Researcher: A tyrosine sits among leucines and charged residues on a helical face of glutamine synthetase, the target of this nanobody.

Target: MKWETYTKKIQIEARVLGDLCMNHIIPVATEYQSMLLDNLYKMRAVFDKEKADRLSKEDAALIEEIADHISAIKTNVDDMVEARKAANKLEDAREKAVAYHDKVEVYFNVIRYHVDKLELIVDNQMWTLPKYRELLFIS

Starting binder: QLQLVESGGGLVQAGGSMRLSCAASGFTYLYGVGWHRQAPGKQRELVAKIAITRINYDDSVKGRFTISRDNTKNTVYLQMNSLKVEDTAVYYCAAFRIVNSIVYEYWGQGTQVTVSS

Structure prediction before any mutation:
Amino acid sequence: MKWETYTKKIQIEARVLGDLCMNHIIPVATEYQSMLLDNLYKMRAVFDKEKADRLSKEDAALIEEIADHISAIKTNVDDMVEARKAANKLEDAREKAVAYHDKVEVYFNVIRYHVDKLELIVDNQMWTLPKYRELLFIS
Amino acid sequence: QLQLVESGGGLVQAGGSMRLSCAASGFTYLYGVGWHRQAPGKQRELVAKIAITRINYDDSVKGRFTISRDNTKNTVYLQMNSLKVEDTAVYYCAAFRIVNSIVYEYWGQGTQVTVSS
């Protein structure tokens, strides 16, 4: 169960990773990004530009960082899909398995890196925010 | 390079409907976009906004106006129903861009909406 079983394993993992990114990770990160941007609008409605920019600098940085990670995930998932298509054209079971290892599986780590960063950003929001702890006194 | 262009304004009778469009060019991503209006002799006011997935309306337009966007066309819409004379204003599209933690705000040139009784 060697070459073909390995290829099927990587095919499944690549599909699951892509679906997880597009249908769960990105939507959740986007919703959190939306909350930060809504707060930015509120700050600019209450304070003058200089003060609003100073008080919202960290949120603006997070909005930008989230956007960069989302872009990297989308690009790497798209590139992984193209690598899968190329590997699927190979007829020899050994050559296809080698292609999945060398050309497809290499995307798993870079995609996971960006996913882990997004997950950390959400967790750190609740854990490392003295200001947010003051704002989280709702309910 | 970075440009917002409004269209769709004009003359409409009270009770009528109109749809405004805001085409964005040169933006790789629209973080926040909103519609503002300025009536004669009044200050510019936020009418509706999209902060990515969060939508808010001014109380004066709730239930009558709908903001939406088509990310594939990089375009934002304002559907205006049950128009009133008080809705007469120049309507502006505005958007945020963030670069190196600095917030930049961009404005269109505006489109006139006139509601006649």

Modeller: That is target Y41, with numbering sequential along each chain rather than by an antibody scheme. All structures and outcomes here are computed, not measured. Each mutant is compared with its parent, the best design so far.

Researcher: Before I order I52V with F96L, does the pair hurt binding?

Modeller: No, it is predicted to help, and becomes the parent. V52 keeps isoleucine's contacts with target Q33, S34 and L37, while L96 keeps target Y41 but loses R44. These contacts don't explain the gain.

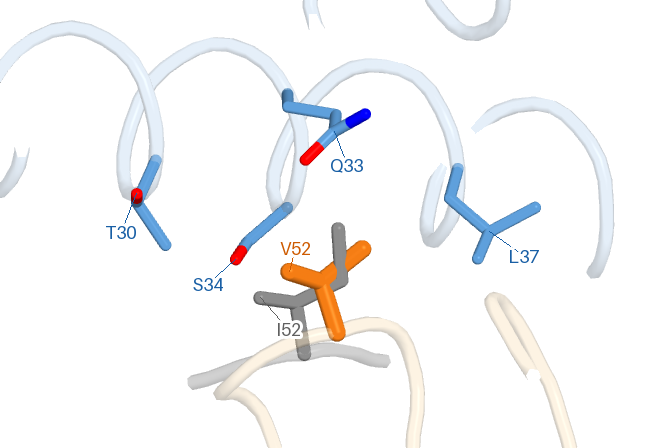
I52V beside target T30, Q33, S34 and L37, with the old side chain gray, the new orange and target residues blue. Dashes in these pictures mark polar contacts in a single prediction; the discussion ignores those that don't recur across predictions.

Researcher: I'm thinking about G32F, A51Y and L96Y. Worth it?

Modeller: Probably not; binding is predicted to fall. F32 and Y96 lie against target Y41, and Y51 hydrogen-bonds to target D38, but binder V52 loses target S34 and L37. Three added rings may crowd the interface.

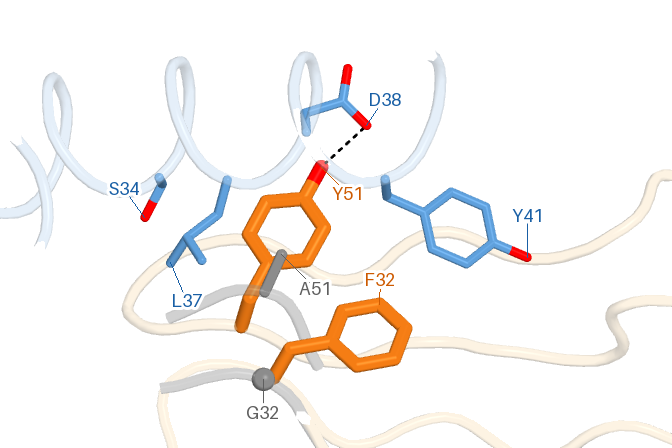
A51Y and G32F beside target S34, L37, D38 and Y41.

Researcher: A51L, S101A and Y104S would impair recognition. True?

Modeller: Not true; predicted recognition improves, and all three carry forward. L51 meets target L37, D38 and Y41 as alanine does, perhaps filling more space. A101 keeps serine's contacts, and position 104 has no lasting ones. Binder Y29 also gains target D68 and S71.

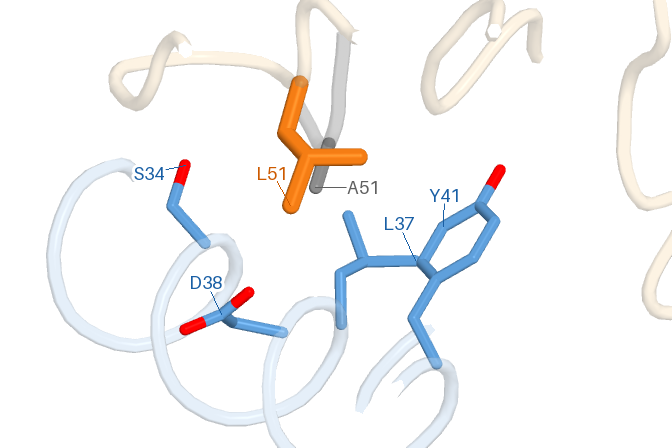
A51L beside target S34, L37, D38 and Y41.

Researcher: Is Y29S, Y31N and G32A a gain-of-affinity combination?

Modeller: No, it reduces predicted affinity. The parent's two CDR1 tyrosines cover target Q33, L37, I63, A67, D68 and S71. Their small polar replacements give up nearly all of that, and A32 touching target L37 apparently cannot compensate.

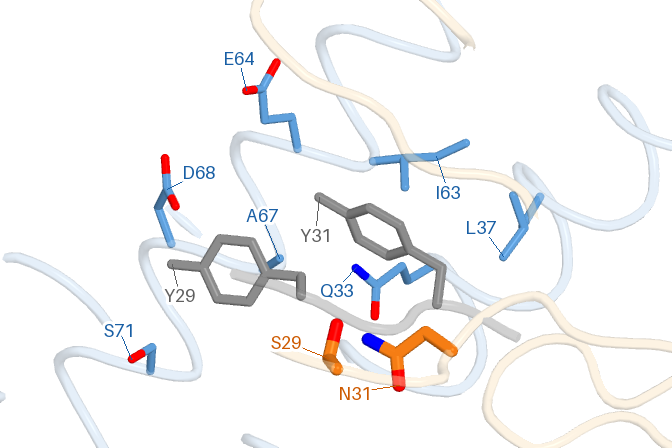
Y31N and Y29S beside target L37, I63, A67 and D68.

Researcher: Would Y31N, I98V and A101G hurt binding?

Modeller: Yes, predicted binding suffers badly. N31 retains only target L37, V98 loses target I63, and G101 loses target A61. Stripping cover from this nonpolar patch is the likely cost.

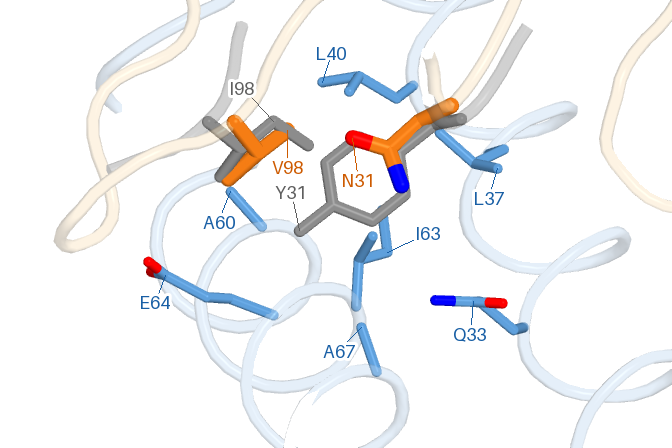
Y31N and I98V beside target L37, A60, I63 and A67.

Researcher: Are K49G, V99I and A101S worth trying?

Modeller: Probably not; a large drop is predicted. Binder K49's salt bridge to target D38 disappears, and binder Y29 leaves target D68 and S71. Contacts at binder 99 and 101 are unchanged, so I suspect the glycine, which may also loosen CDR2.

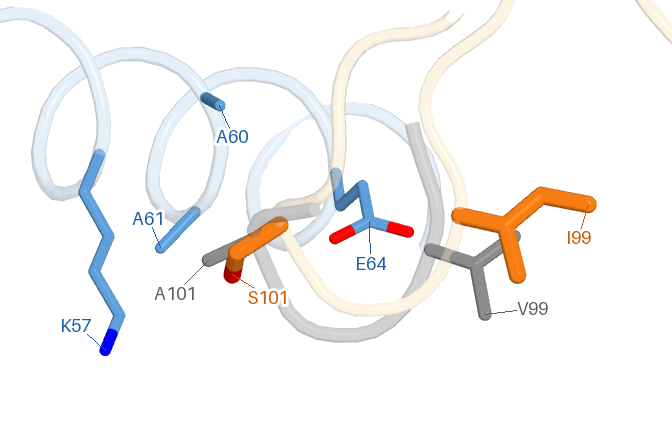
A101S and V99I beside target K57, A60, A61 and E64.

Researcher: Y29S, N100S and A101G would impair recognition. True?

Modeller: True, modelled recognition is impaired. S29 loses the tyrosine's contacts, including its hydrogen bond to target D68, and G101 loses target A61. Both CDR3 positions still hydrogen-bond to target E64, since they use backbone atoms.

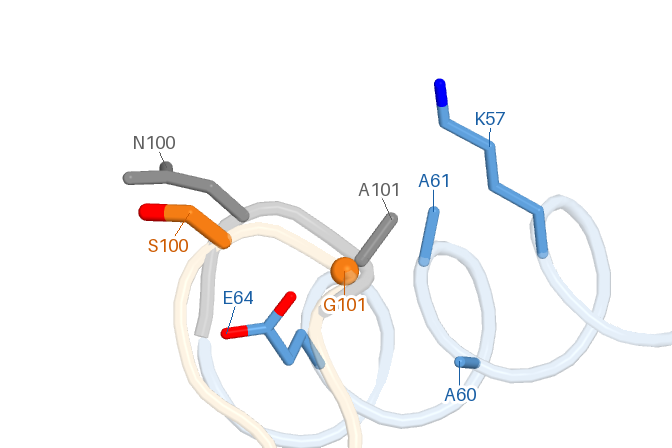
A101G and N100S beside target A61 and E64.

Researcher: Do Y31R, G32I and L51V raise affinity?

Modeller: No, computed affinity falls sharply. R31 trades the ring's broad packing for a hydrogen bond to target Q33, and its charge probably suits the nonpolar patch poorly. V51 loses target D38 and Y41, although I32 reaches target L37 and Y41.

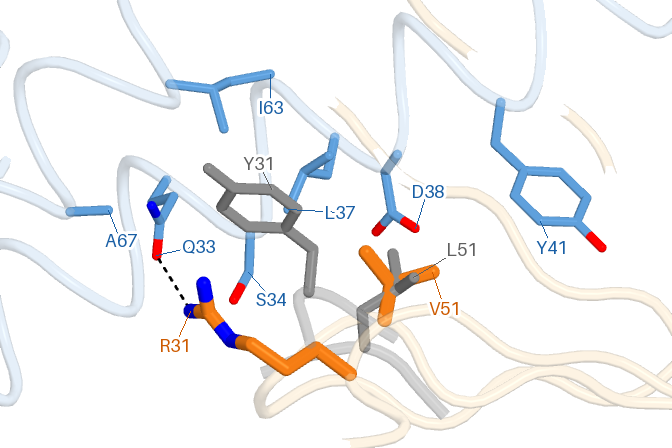
L51V and Y31R beside target Q33, L37, Y41 and I63.

Researcher: Before T53Y, N100L and A101F go on the order sheet, do they hurt?

Modeller: Yes, predicted binding suffers greatly. Y53 reaches target P27 but gives up threonine's side-chain hydrogen bonds to target E31 and S34. F101 adds target K57, and L100 keeps its backbone bond. The bulk may fit poorly, but the contacts single out no cause.

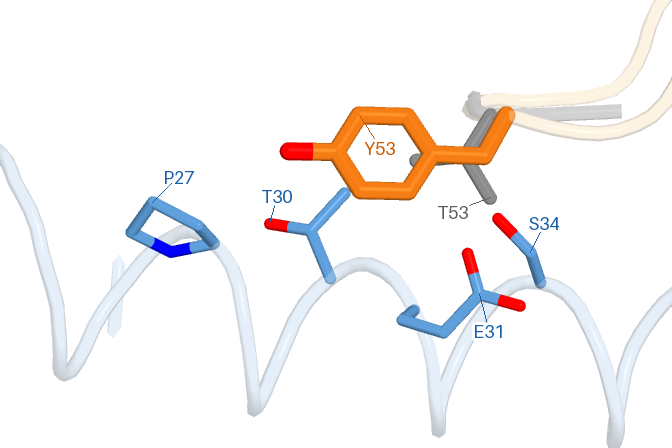
T53Y beside target P27, T30, E31 and S34.

Researcher: How about L51E, I98F and E105L? Worth it?

Modeller: Probably not; binding is predicted to fall steeply. The mutant cannot be placed reliably, so its contacts are unknown. Glutamate at binder 51 might repel target D38, and phenylalanine might be too large for I98's place against target A60 and I63.

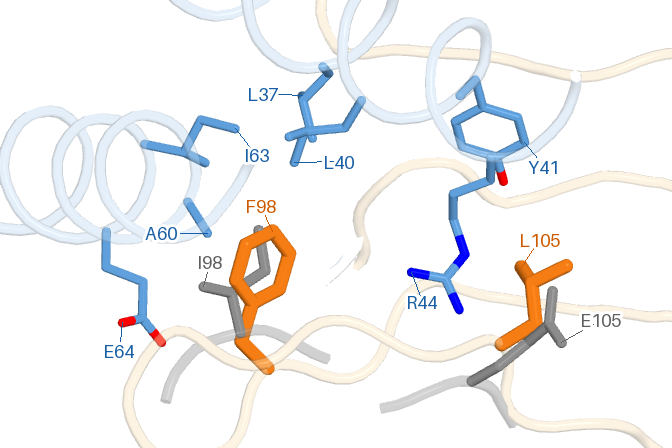
I98F and E105L beside target R44, A60 and I63.

Researcher: Y31F, G32P and E105R would impair recognition. True?

Modeller: True, and the predicted loss is large. F31 keeps a ring but no stable contact, and binder Y29 loses target D68 and S71. P32 touches target L37 and Y41 but may distort CDR1, while R105 puts a like charge near target R44.

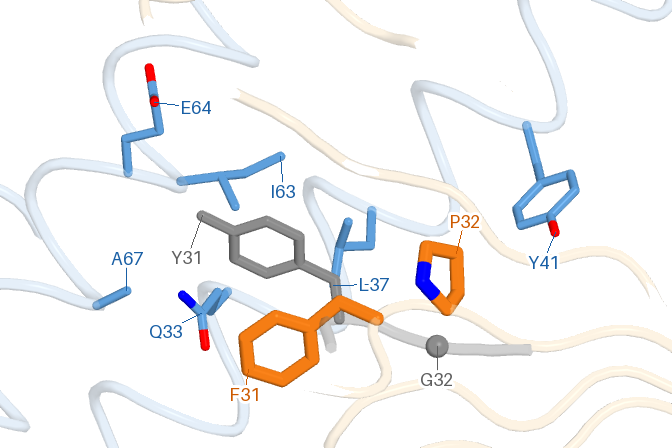
Y31F and G32P beside target L37, Y41, I63 and A67.

Researcher: Is Y31N with L96I a gain in affinity?

Modeller: No, expected affinity is far lower. N31 again loses target Q33, I63 and A67, while I96 keeps target Y41 but loses L40 and R44. Every mutant with Y31N fares worse, which casts suspicion on that substitution.

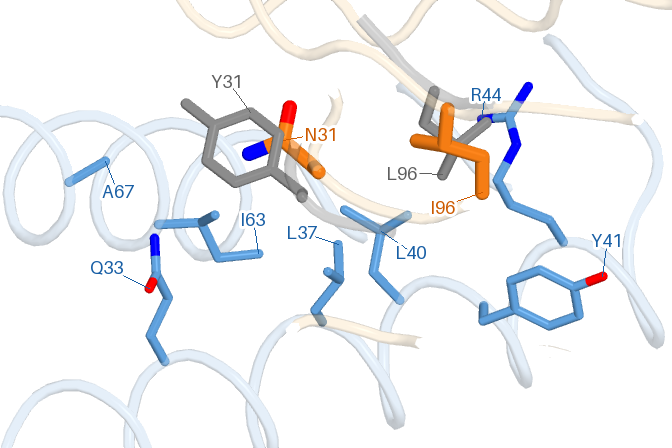
Y31N and L96I beside target L37, Y41, R44 and I63.

Researcher: Would Y29G, T53V and L96I hurt binding?

Modeller: No, they are predicted to help, giving a new parent. G29 loses the tyrosine's contacts, I96 holds target Y41 and R44 but not L40, and binder K49 loses its salt bridge. V53 drops threonine's side-chain hydrogen bonds but keeps target T30 and the backbone bond to target S34. Meanwhile, binder L51 gains a backbone bond to S34, and binder Y31 reaches target E64. The loops may sit better, though no single substitution can take the credit.

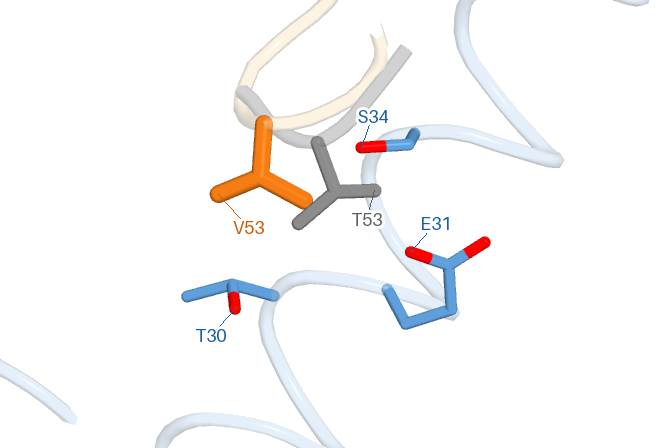
T53V beside target T30, E31 and S34.

Researcher: I'm considering R54S with I98V. Worth it?

Modeller: Probably not; much weaker binding is predicted. Serine cannot replace arginine's salt bridge to target E31, and the shorter V98 keeps target A60 but loses I63 and E64. Either loss could matter, and binder K49's restored salt bridge does not rescue the mutant.

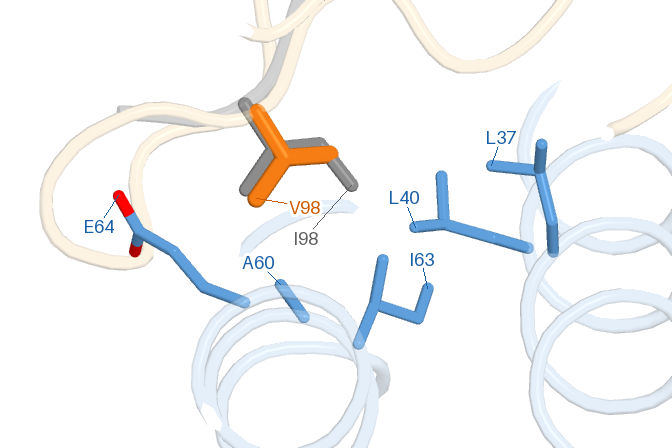
I98V beside target A60, I63 and E64.

Researcher: L51A with A101G would impair recognition. True?

Modeller: Not true; predicted recognition stays about level, and the parent stays. A51 loses target D38 and G101 loses target A61, but both keep their backbone hydrogen bonds. Binder K49 regains target D38 and Y41, perhaps compensating.

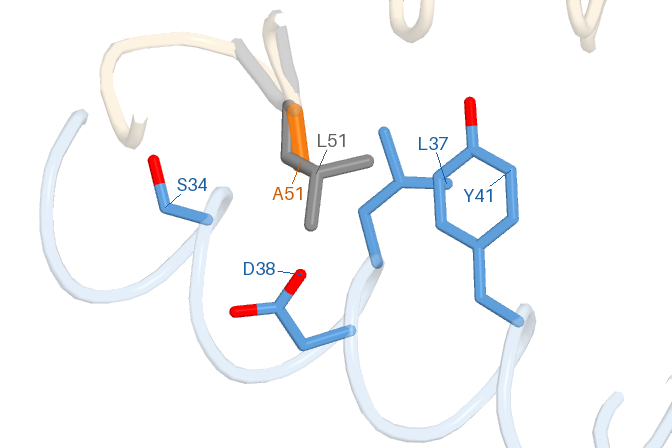
L51A beside target S34, L37, D38 and Y41.

Researcher: Which design is best overall?

Modeller: The one carrying Y29G, A51L, I52V, T53V, F96I, S101A and Y104S. It is predicted to bind far better than the starting binder, with a confidently modelled interface.

Final binder: QLQLVESGGGLVQAGGSMRLSCAASGFTGLYGVGWHRQAPGKQRELVAKILVVRINYDDSVKGRFTISRDNTKNTVYLQMNSLKVEDTAVYYCAAIRIVNAIVSEYWGQGTQVTVSS

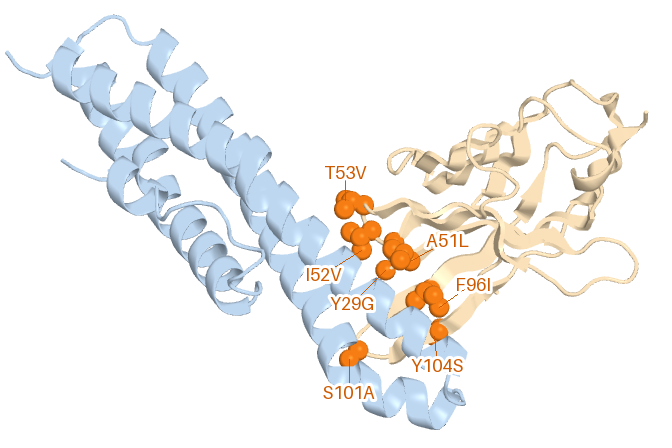
The final complex, with the target pale blue, the binder pale orange and side chains that differ from the start as orange spheres.

Researcher: What does this target want from a binder?

Modeller: The predictions favor tyrosine at binder 31 and isoleucine at 98, together covering target A60, I63, E64 and A67. They favor aliphatic side chains at binder 51 to 53, arginine at 54 opposite target E31, and leucine or isoleucine at 96 against target Y41. Backbone hydrogen bonds tie CDR2 to target S34 and CDR3 to target E64, while binder V103 and E105 meet target R44.

Binder Y29's contacts and K49's salt bridge appear dispensable in some combinations. The predictions disfavor replacing binder Y31 or R54, shortening I98, putting glycine at 49, and adding rings at 32, 51 or 53. Because every mutant combines substitutions, each of these preferences remains an inference.